# Reading a minibinder interface one swap at a time

The target was a bacterial enzyme of the catechol 2,3-dioxygenase-like lactoylglutathione lyase family, and the binder was a 75-residue miniprotein.

Target sequence: MIDHVSLIVRDVAACKAFYDAAFAPLGIEILHHVSAEESGTVAYMGYGPRADGRSHQAGKPSFWIAGAETLDDAISSAPMHVAFVADTRAQVDAFHAAALAAGGVDNGAPGVRPHYHPNYYGAFVLDPDGRNIEAVCHAPA

Starting binder: GLVLKVYDPKGKKIVKIPLEDMPRKGNEYDYVFEVDGKEYEVVVLVNDPDNPNDFEIAFRTPEPGDILFAQMSKS

This is the structural model for those sequences.
């Protein structure tokens, strides 16, 4: 079982602004935030489903971003690909619109991708570091 | 070649391993390691073998543990 996925980012403030906006339509929000002062090195934060008591995963941060400013290493330019499941096609549409409005780069408009399977409805946006972020709905139309 | 690097929350590099040295099963590369007596597994999932940028890096742990960070670099 996957516990978490993480990205190392160039600009924590810019990425936080992007992900806050992009994740809102999916019901994904910041659940944990540690400043560079608190950690003594890197700022980092975790996102997950809102703690509303509707599922056992509510309130669990499973997607983390961490700043690169104190790493003794160069940050990678690899785009990578992370996908988030949406309950409805409307949520996929809203994700794409919100991510673009927050400064993301369009990487695939919302639509059916039948080469994956008949109901695969996905949208793709690049984050501030060029990482490929997808929302996908698998439910029938 | 590609090199997987893993960092703790303090930014300390704790793993550096070439992707080609990681055990592979299908489109999944994984590496088990220990930090302070606790076992972790980092996984590189290759989604499209024809697109070298279409991968993700994830962590598995049998118990709740520290949050780790990773990236893939060109050596």
């Amino acid at each position: 079982m996957i516990d978490h996925v993480s990205l190392i980012v160039r600009d924590v403030a810019a990425c936080k602004a992007f992900y806050d906006a992009a994740f809102a339509p999916l019901g994904i929000e910041i659940l944990h935030h540690v400043s560079a002062e608190e950690s003594g090195t890197v700022a980092y934060m975790g996102y997950g489903p809102r703690a509303d008591g509707r599922s056992h995963q509510a309130g669990k941060p499973s997607f983390w971003i961490a700043g690169a400013e104190t790493l003794d290493d160069a940050i990678s330019s690899a785009p990578m690909h992370v996908a988030f499941v949406a309950d409805t096609r409307a949520q996929v549409d809203a994700f794409h619109a919100a991510a673009l409005a927050a400064g993301g780069v369009d990487n695939g408009a919302p639509g059916v991708r039948p080469h994956y399977h008949p109901n695969y409805y996905g949208a793709f946006v690049l984050d501030p570091d060029g990482r490929n972020i997808e929302a996908v709905c698998h439910a029938p139309a | 070649g590609l090199v997987l690097k893993v960092y703790d929350p303090k930014g300390k590099k704790i793993v550096k391993i070439p992707l080609e040295d990681m055990p592979r099963k299908g489109n999944e590369y994984d590496y088990v390691f220990e930090v302070d007596g606790k076992e972790y597994e980092v996984v590189v999932l290759v989604n499209d073998p024809d697109n070298p940028n279409d991968f993700e890096i994830a962590f598995r742990t049998p118990e709740p543990g520290d949050i780790l960070f990773a990236q893939m670099s060109k050596s």

All structures and binding outcomes here were computed, with no experimental measurement behind them.

The starting binder sat against the target mainly through its strands 1, 5 and 6. Binder F55 and F59 made backbone hydrogen bonds to target H81 and to target D3 and H4, respectively. Binder F69 lay on a largely nonpolar patch around target I8, while Q71 reached the target loop at A74 and S76. Binder K5 and K13 formed salt bridges with target D73, which also held Y7 by a hydrogen bond.

A script chose the swaps, and each round was compared with the best design so far. Swap positions always refer to the binder.

## The target's D73–S76 loop and the edge around I2

Round 1 combined A to G at position 58 with Q to N at position 71, and the binder was predicted to bind worse. G58 only grazed target I2, against which the alanine had rested. Asparagine is one carbon shorter than glutamine, and N71 lost the hydrogen bonds to the backbone of target A74 and S76, bonding to S77 instead. This round could not separate the swaps, and both were dropped.

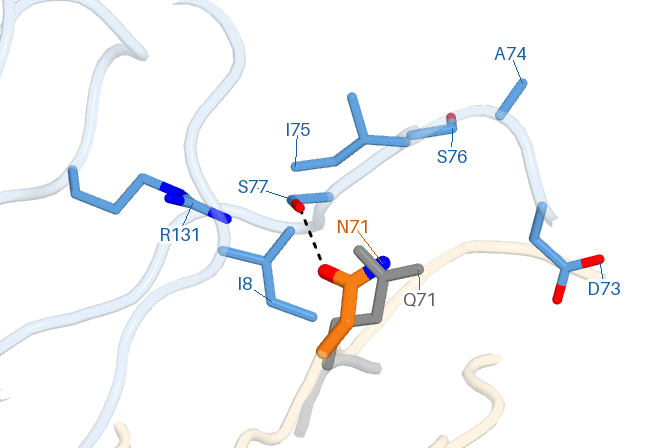
Q to N at position 71 near target I8, A74, S76 and S77, with the old side chain gray, the new one orange and target residues blue. Throughout, dashed lines are the polar contacts of just the one model drawn; the text goes by what most predictions agree on, which may be fewer bonds.

Round 2 tried S to H at position 73, and the predicted effect on binding was neutral. The serine, in strand 6, had hardly reached target S76. Histidine lay against it and hydrogen-bonded to the backbone of target A74 and S76. Extra contacts did not amount to a gain, and the serine stayed.

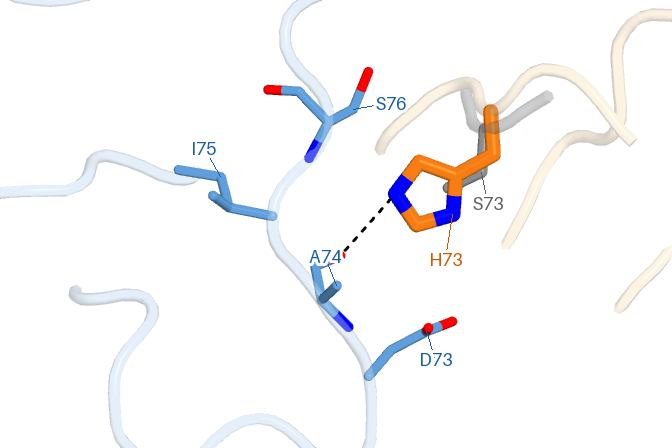
S to H at position 73, beside target A74, I75 and S76.

In round 3, with K to I at position 5 and Q to V at position 71, the design likely ranked far below the best so far as a binder. It could not be placed reliably on the target. Isoleucine cannot replace the lysine's salt bridge to target D73, nor can valine make the glutamine's side-chain hydrogen bonds. Either loss could have been responsible, and neither swap was kept.

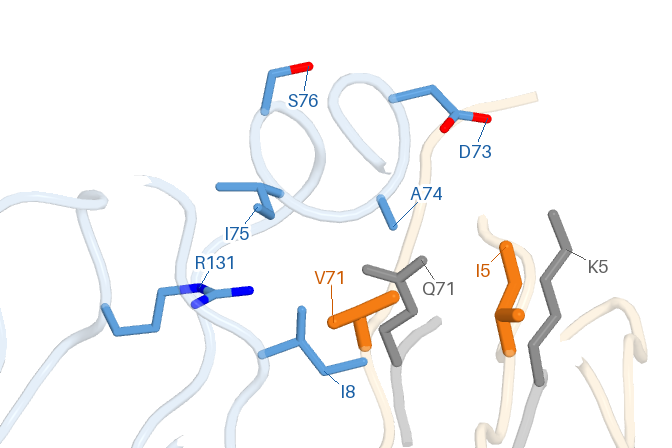
Q to V at position 71 and K to I at position 5, with target I8, D73, A74 and S76.

Round 4 made A to G at position 58 alone, and the modelled interaction was essentially unaffected. Removing the methyl group from strand 5 loosened that residue's contact with target I2, but binder V43 now touched I2, perhaps compensating. The swap was not adopted here, and the result pointed to position 71 as the likelier problem in round 1.

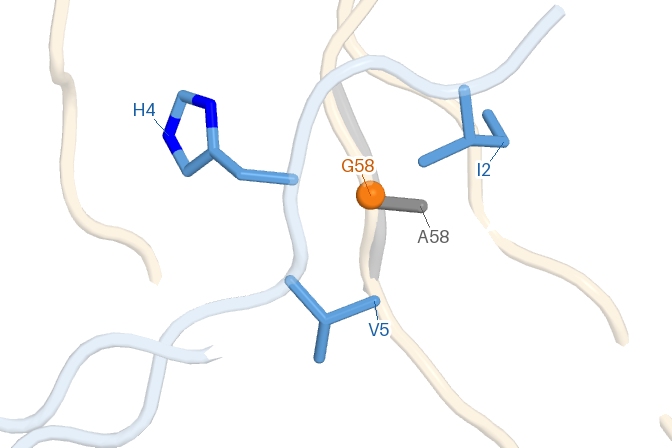
A to G at position 58, next to target I2, H4 and V5.

Round 5 paired N to D at position 51 with A to G at position 58, and the target was predicted to find this binder a tighter partner. Position 51, in a loop, had no lasting target contact as either residue, and G58 behaved as before. Since glycine alone had been neutral, the aspartate or the combination presumably helped, though the contacts did not show how. Both swaps were carried forward.

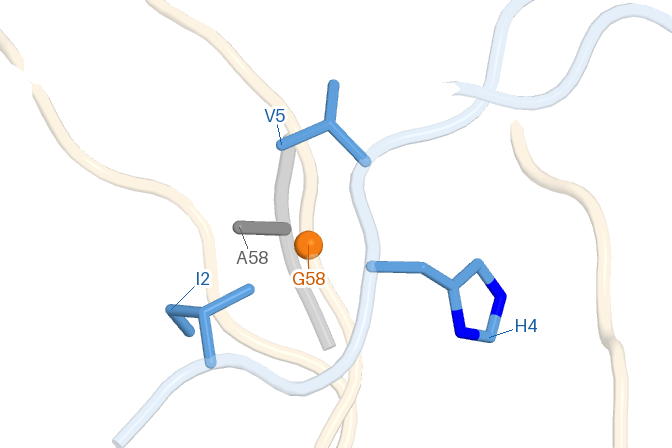
A to G at position 58, shown with target I2, H4 and V5.

## Around target I8, P79 and V5

The round 6 variant carried K to Q at position 13 and F to L at position 69, and its predicted affinity fell far below that of the best design so far. No dependable binding arrangement emerged. Glutamine removed the charge that had paired with target D73, while leucine replaced the ring lying on target S6, I8, Y44 and A66. The damage could not be assigned from this round, and the pair was discarded.

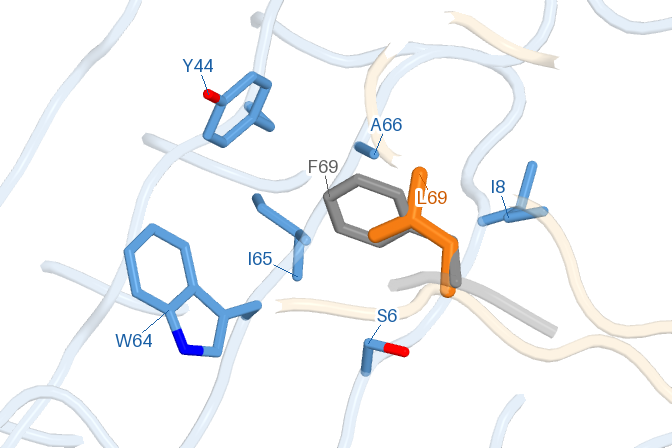
F to L at position 69, among target S6, I8, Y44 and A66.

In round 7, N to D at position 53 was expected to make the binder bind better. Both residues leaned on target P79 and made a backbone hydrogen bond with target M80, so the loop gained a negative charge with little change in shape. Elsewhere some contacts disappeared, including that of binder F69 with target S6. The contacts left the gain unexplained, but D53 joined the best design so far.

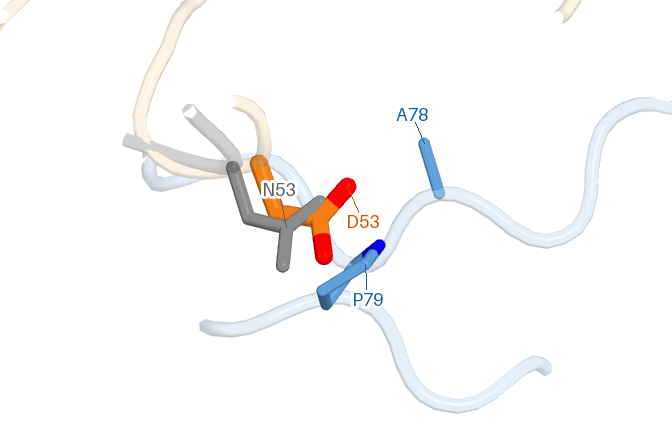
N to D at position 53, beside target A78 and P79.

Round 8 brought E to F at position 56 and T to A at position 61, with an unfavorable predicted effect on binding. The glutamate in strand 5 had only skimmed the target, whereas phenylalanine settled on nonpolar target I2 and V5. A61 came against target D3. Meanwhile binder P9 lost its hydrogen bond to target T41, and binder D54 its packing on target H81. The new nonpolar contact did not make the pair worth keeping.

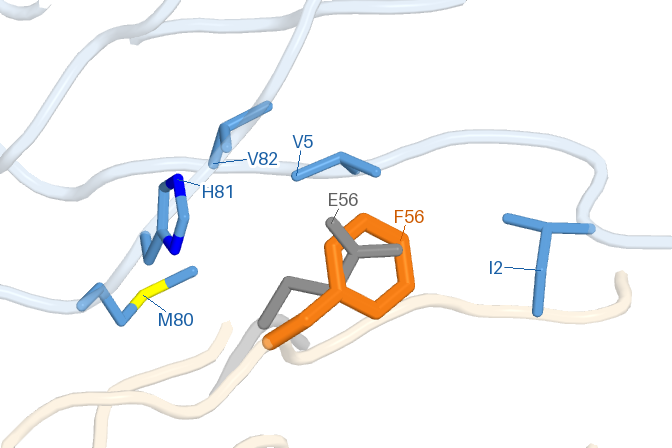
E to F at position 56, with target I2, V5, M80, H81 and V82.

## Target S76, R131 and D3

With L to R at position 2 and Q to N at position 71, the round 9 design likely ranked far below the best binder so far. Position 2, in strand 1, had no persistent target contact before or after. N71 gave up the backbone of target A74 and S76 for a hydrogen bond to target R131, and binder Y7 stopped packing on target D73. Both swaps were set aside.

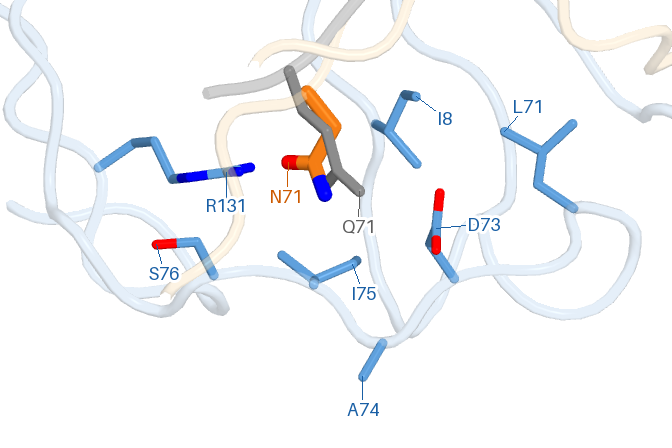
Q to N at position 71, with target I8, A74, S76 and R131.

Round 10 isolated Q to N at position 71, and the predicted interaction suffered. N71 still touched target I8 and bonded to target S77 and R131, but again missed the backbone of A74 and S76. Glutamine was retained, its length apparently needed to bring the amide to that loop. The larger drop in round 9 suggested that arginine at position 2 had added a cost, perhaps by disturbing the binder's own fold.

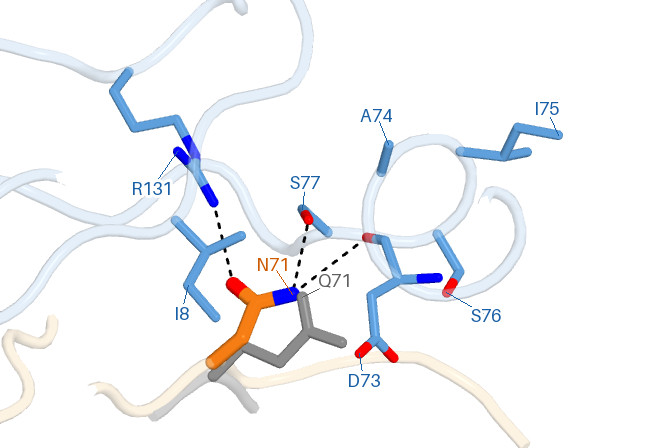
Q to N at position 71, shown with target A74, S76, S77 and R131.

Round 11 engineered in T to A at position 61 alone, and the target was expected to find the binder a looser partner. The threonine had only brushed target D3 and H4, and alanine brushed just D3. Such faint contacts explained little, so the threonine, which stayed, may have helped shape its loop. This swap could also have accounted for the loss in round 8.

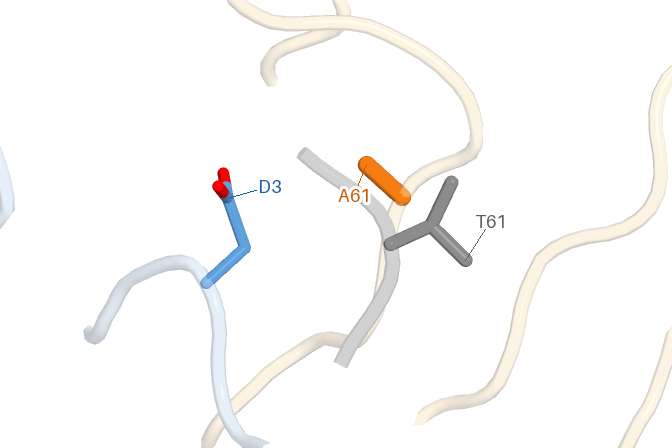
T to A at position 61, near target D3.

## The target's A78–M80 stretch and the I8 patch

The round 12 variant had F to Y at position 55, and its computed affinity decreased relative to the best design so far. The phenylalanine in strand 5 had rested on target A78 and M80. Tyrosine kept M80 and the backbone bond to target H81 but lost A78. A polar hydroxyl probably suited this greasy spot poorly, and F55 remained.

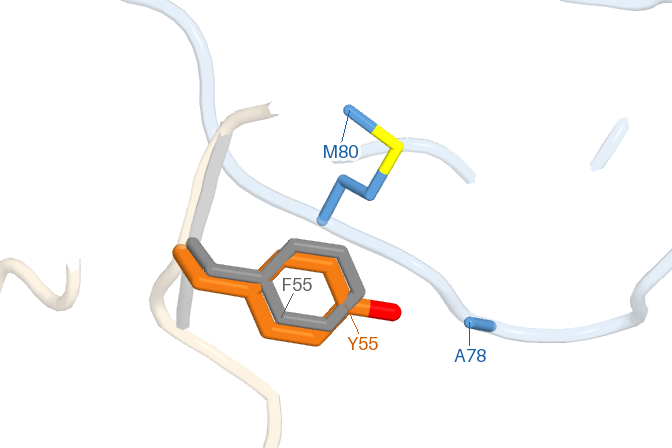
F to Y at position 55, against target A78 and M80.

In round 13, F to L at position 69, now alone, was predicted to make the binder bind better. Leucine kept contact with target I8 and A66, left Y44, and picked up V42 and L71. Binder P9 traded its backbone hydrogen bond to target T41 for one to T70, which binder G11 also reached. A smaller, branched side chain seemed to nest better among these aliphatic residues, and L69 was carried forward. This cast suspicion on the lost K13 salt bridge in round 6, although that design had also differed at position 53.

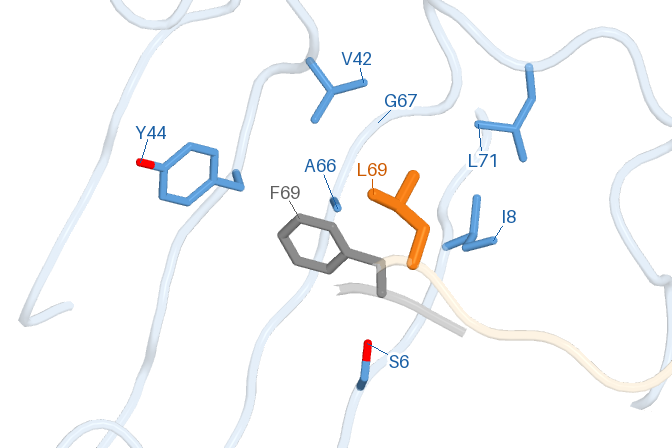
F to L at position 69, among target I8, V42, Y44, A66 and L71.

Round 14 tried D to N at position 53, a reversal whose predicted effect on binding was neutral. Contacts with target P79 and M80 were unchanged. D53 stayed, but its advantage in round 7 evidently depended on the rest of the design or was less secure than it had looked.

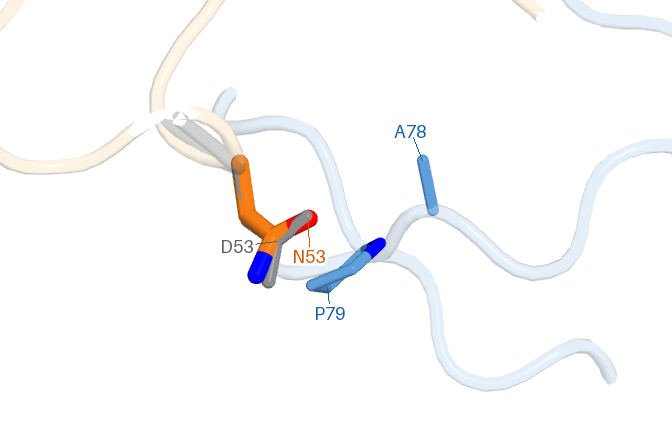
D to N at position 53, next to target A78 and P79.

With D to L at position 53, the round 15 design likely ranked far below the best so far as a binder. It had no trustworthy position on the target and was rejected. Aspartate and asparagine both support tight turns, which leucine does less readily. The loop shape that presented the backbone to target M80 may therefore have mattered more than charge.

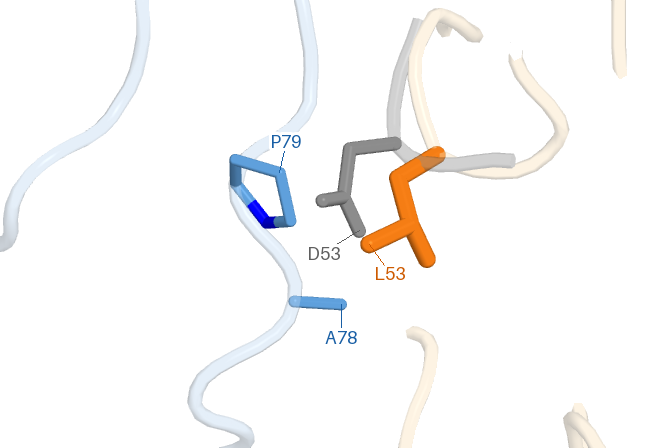
D to L at position 53, near target A78 and P79.

Round 16 combined L to A at position 69 with A to R at position 70, and the modelled interaction suffered badly. No convincing complex was obtained. Alanine removed most of the side chain that had covered target I8, V42, A66 and L71, while arginine put bulk and charge where a methyl group had grazed target S6 and I8. Either change might have been enough, and neither was kept.

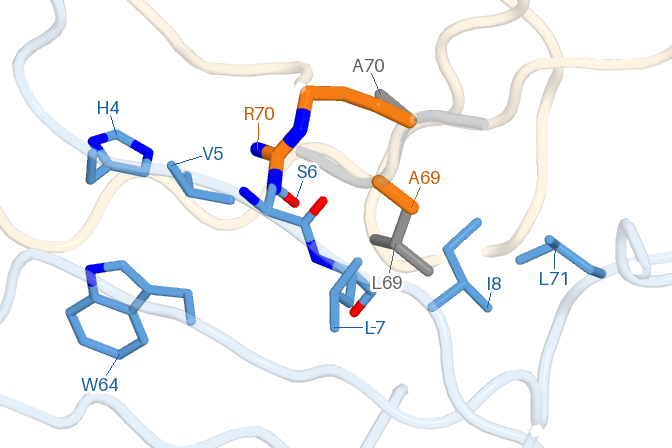
L to A at position 69 and A to R at position 70, laid onto the earlier design's pose near target S6, I8 and L71.

## Binder strand 5 along target M80 and H4–S6

When H replaced F at position 55 in round 17, the target was predicted to find the binder a far looser partner. Histidine kept the backbone bond to target H81 but packed on neither A78 nor M80. Further along, binder I57 and F59 lost their contacts with target S6. As with tyrosine, a more polar ring appeared to be a poor match, and phenylalanine stayed.

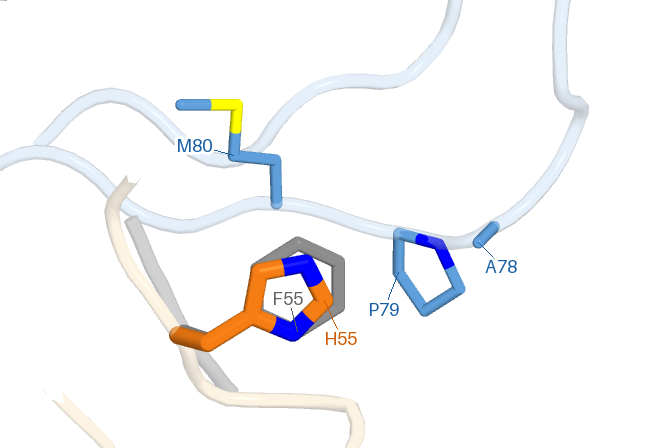
F to H at position 55, with target A78, P79 and M80.

The round 18 variant carried F to Y at position 59, and its predicted affinity dropped steeply. Tyrosine preserved the backbone bonds to target D3 and H4 and the packing on H4 and S6, even adding a hydrogen bond to S6. However, binder P9 and G11 lost their bonds to target T70, and binder N47 its bond to target H81. Fitting the hydroxyl may have shifted the whole binder, and the swap was dropped.

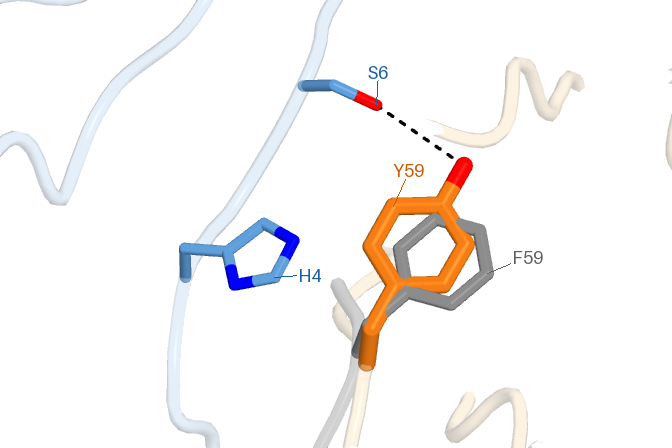
F to Y at position 59, beside target H4 and S6.

In round 19, E to A at position 56 was expected to leave the binder binding about equally well. Both side chains only skirted target M80, H81 and V82, and alanine no longer reached target I2 or V5. The glutamate seemed to contribute little, but with no gain from removing it, it stayed.

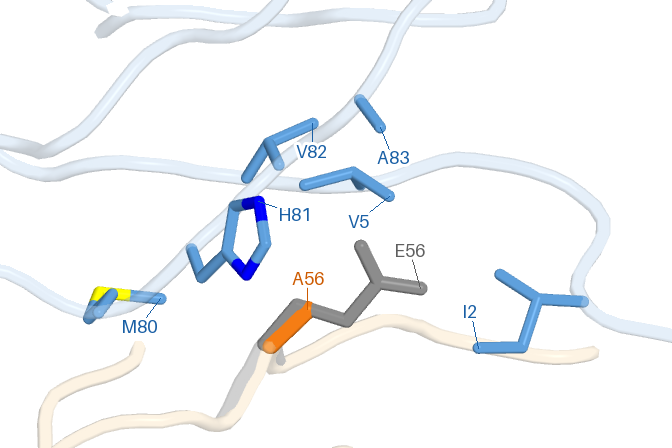
E to A at position 56, with target I2, V5, M80, H81 and V82.

## What this target wants from a binder

The best design overall came from round 13 and was predicted to bind far better than the start, with a confidently modelled interface. It carried N to D at position 51, N to D at position 53, A to G at position 58 and F to L at position 69.

Final binder: GLVLKVYDPKGKKIVKIPLEDMPRKGNEYDYVFEVDGKEYEVVVLVNDPDDPDDFEIGFRTPEPGDILLAQMSKS

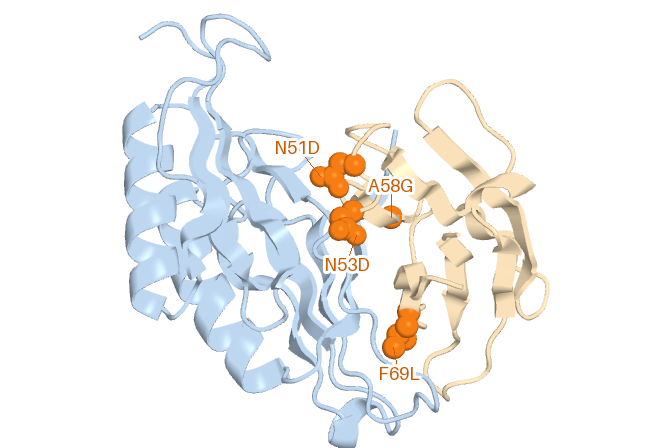
The whole final complex, with the target pale blue, the binder pale orange and the side chains that differ from the start as orange spheres.

The predictions favored a binder whose strand 5 made backbone hydrogen bonds to target D3, H4, S6 and H81, with phenylalanine at position 55 over target A78 and M80 and at position 59 over H4 and S6. They preferred leucine at position 69 for the patch around target I8, and glutamine at position 71 to reach the backbone of target A74 and S76. Binder K5, Y7 and K13 remained gathered around target D73, though the lysines were only ever changed alongside other swaps.

In the binder's loops, the predictions favored aspartate or asparagine at position 53, threonine at 61 and, less certainly, aspartate at 51. Positions 56, 58 and 73 tolerated the single swaps tried. The changes to avoid were more polar rings at 55 or 59, a shorter amide at 71, leucine at 53, and stripping down 69 while enlarging 70. An added hydrogen bond was no guarantee of better predicted binding, particularly when established contacts were lost elsewhere.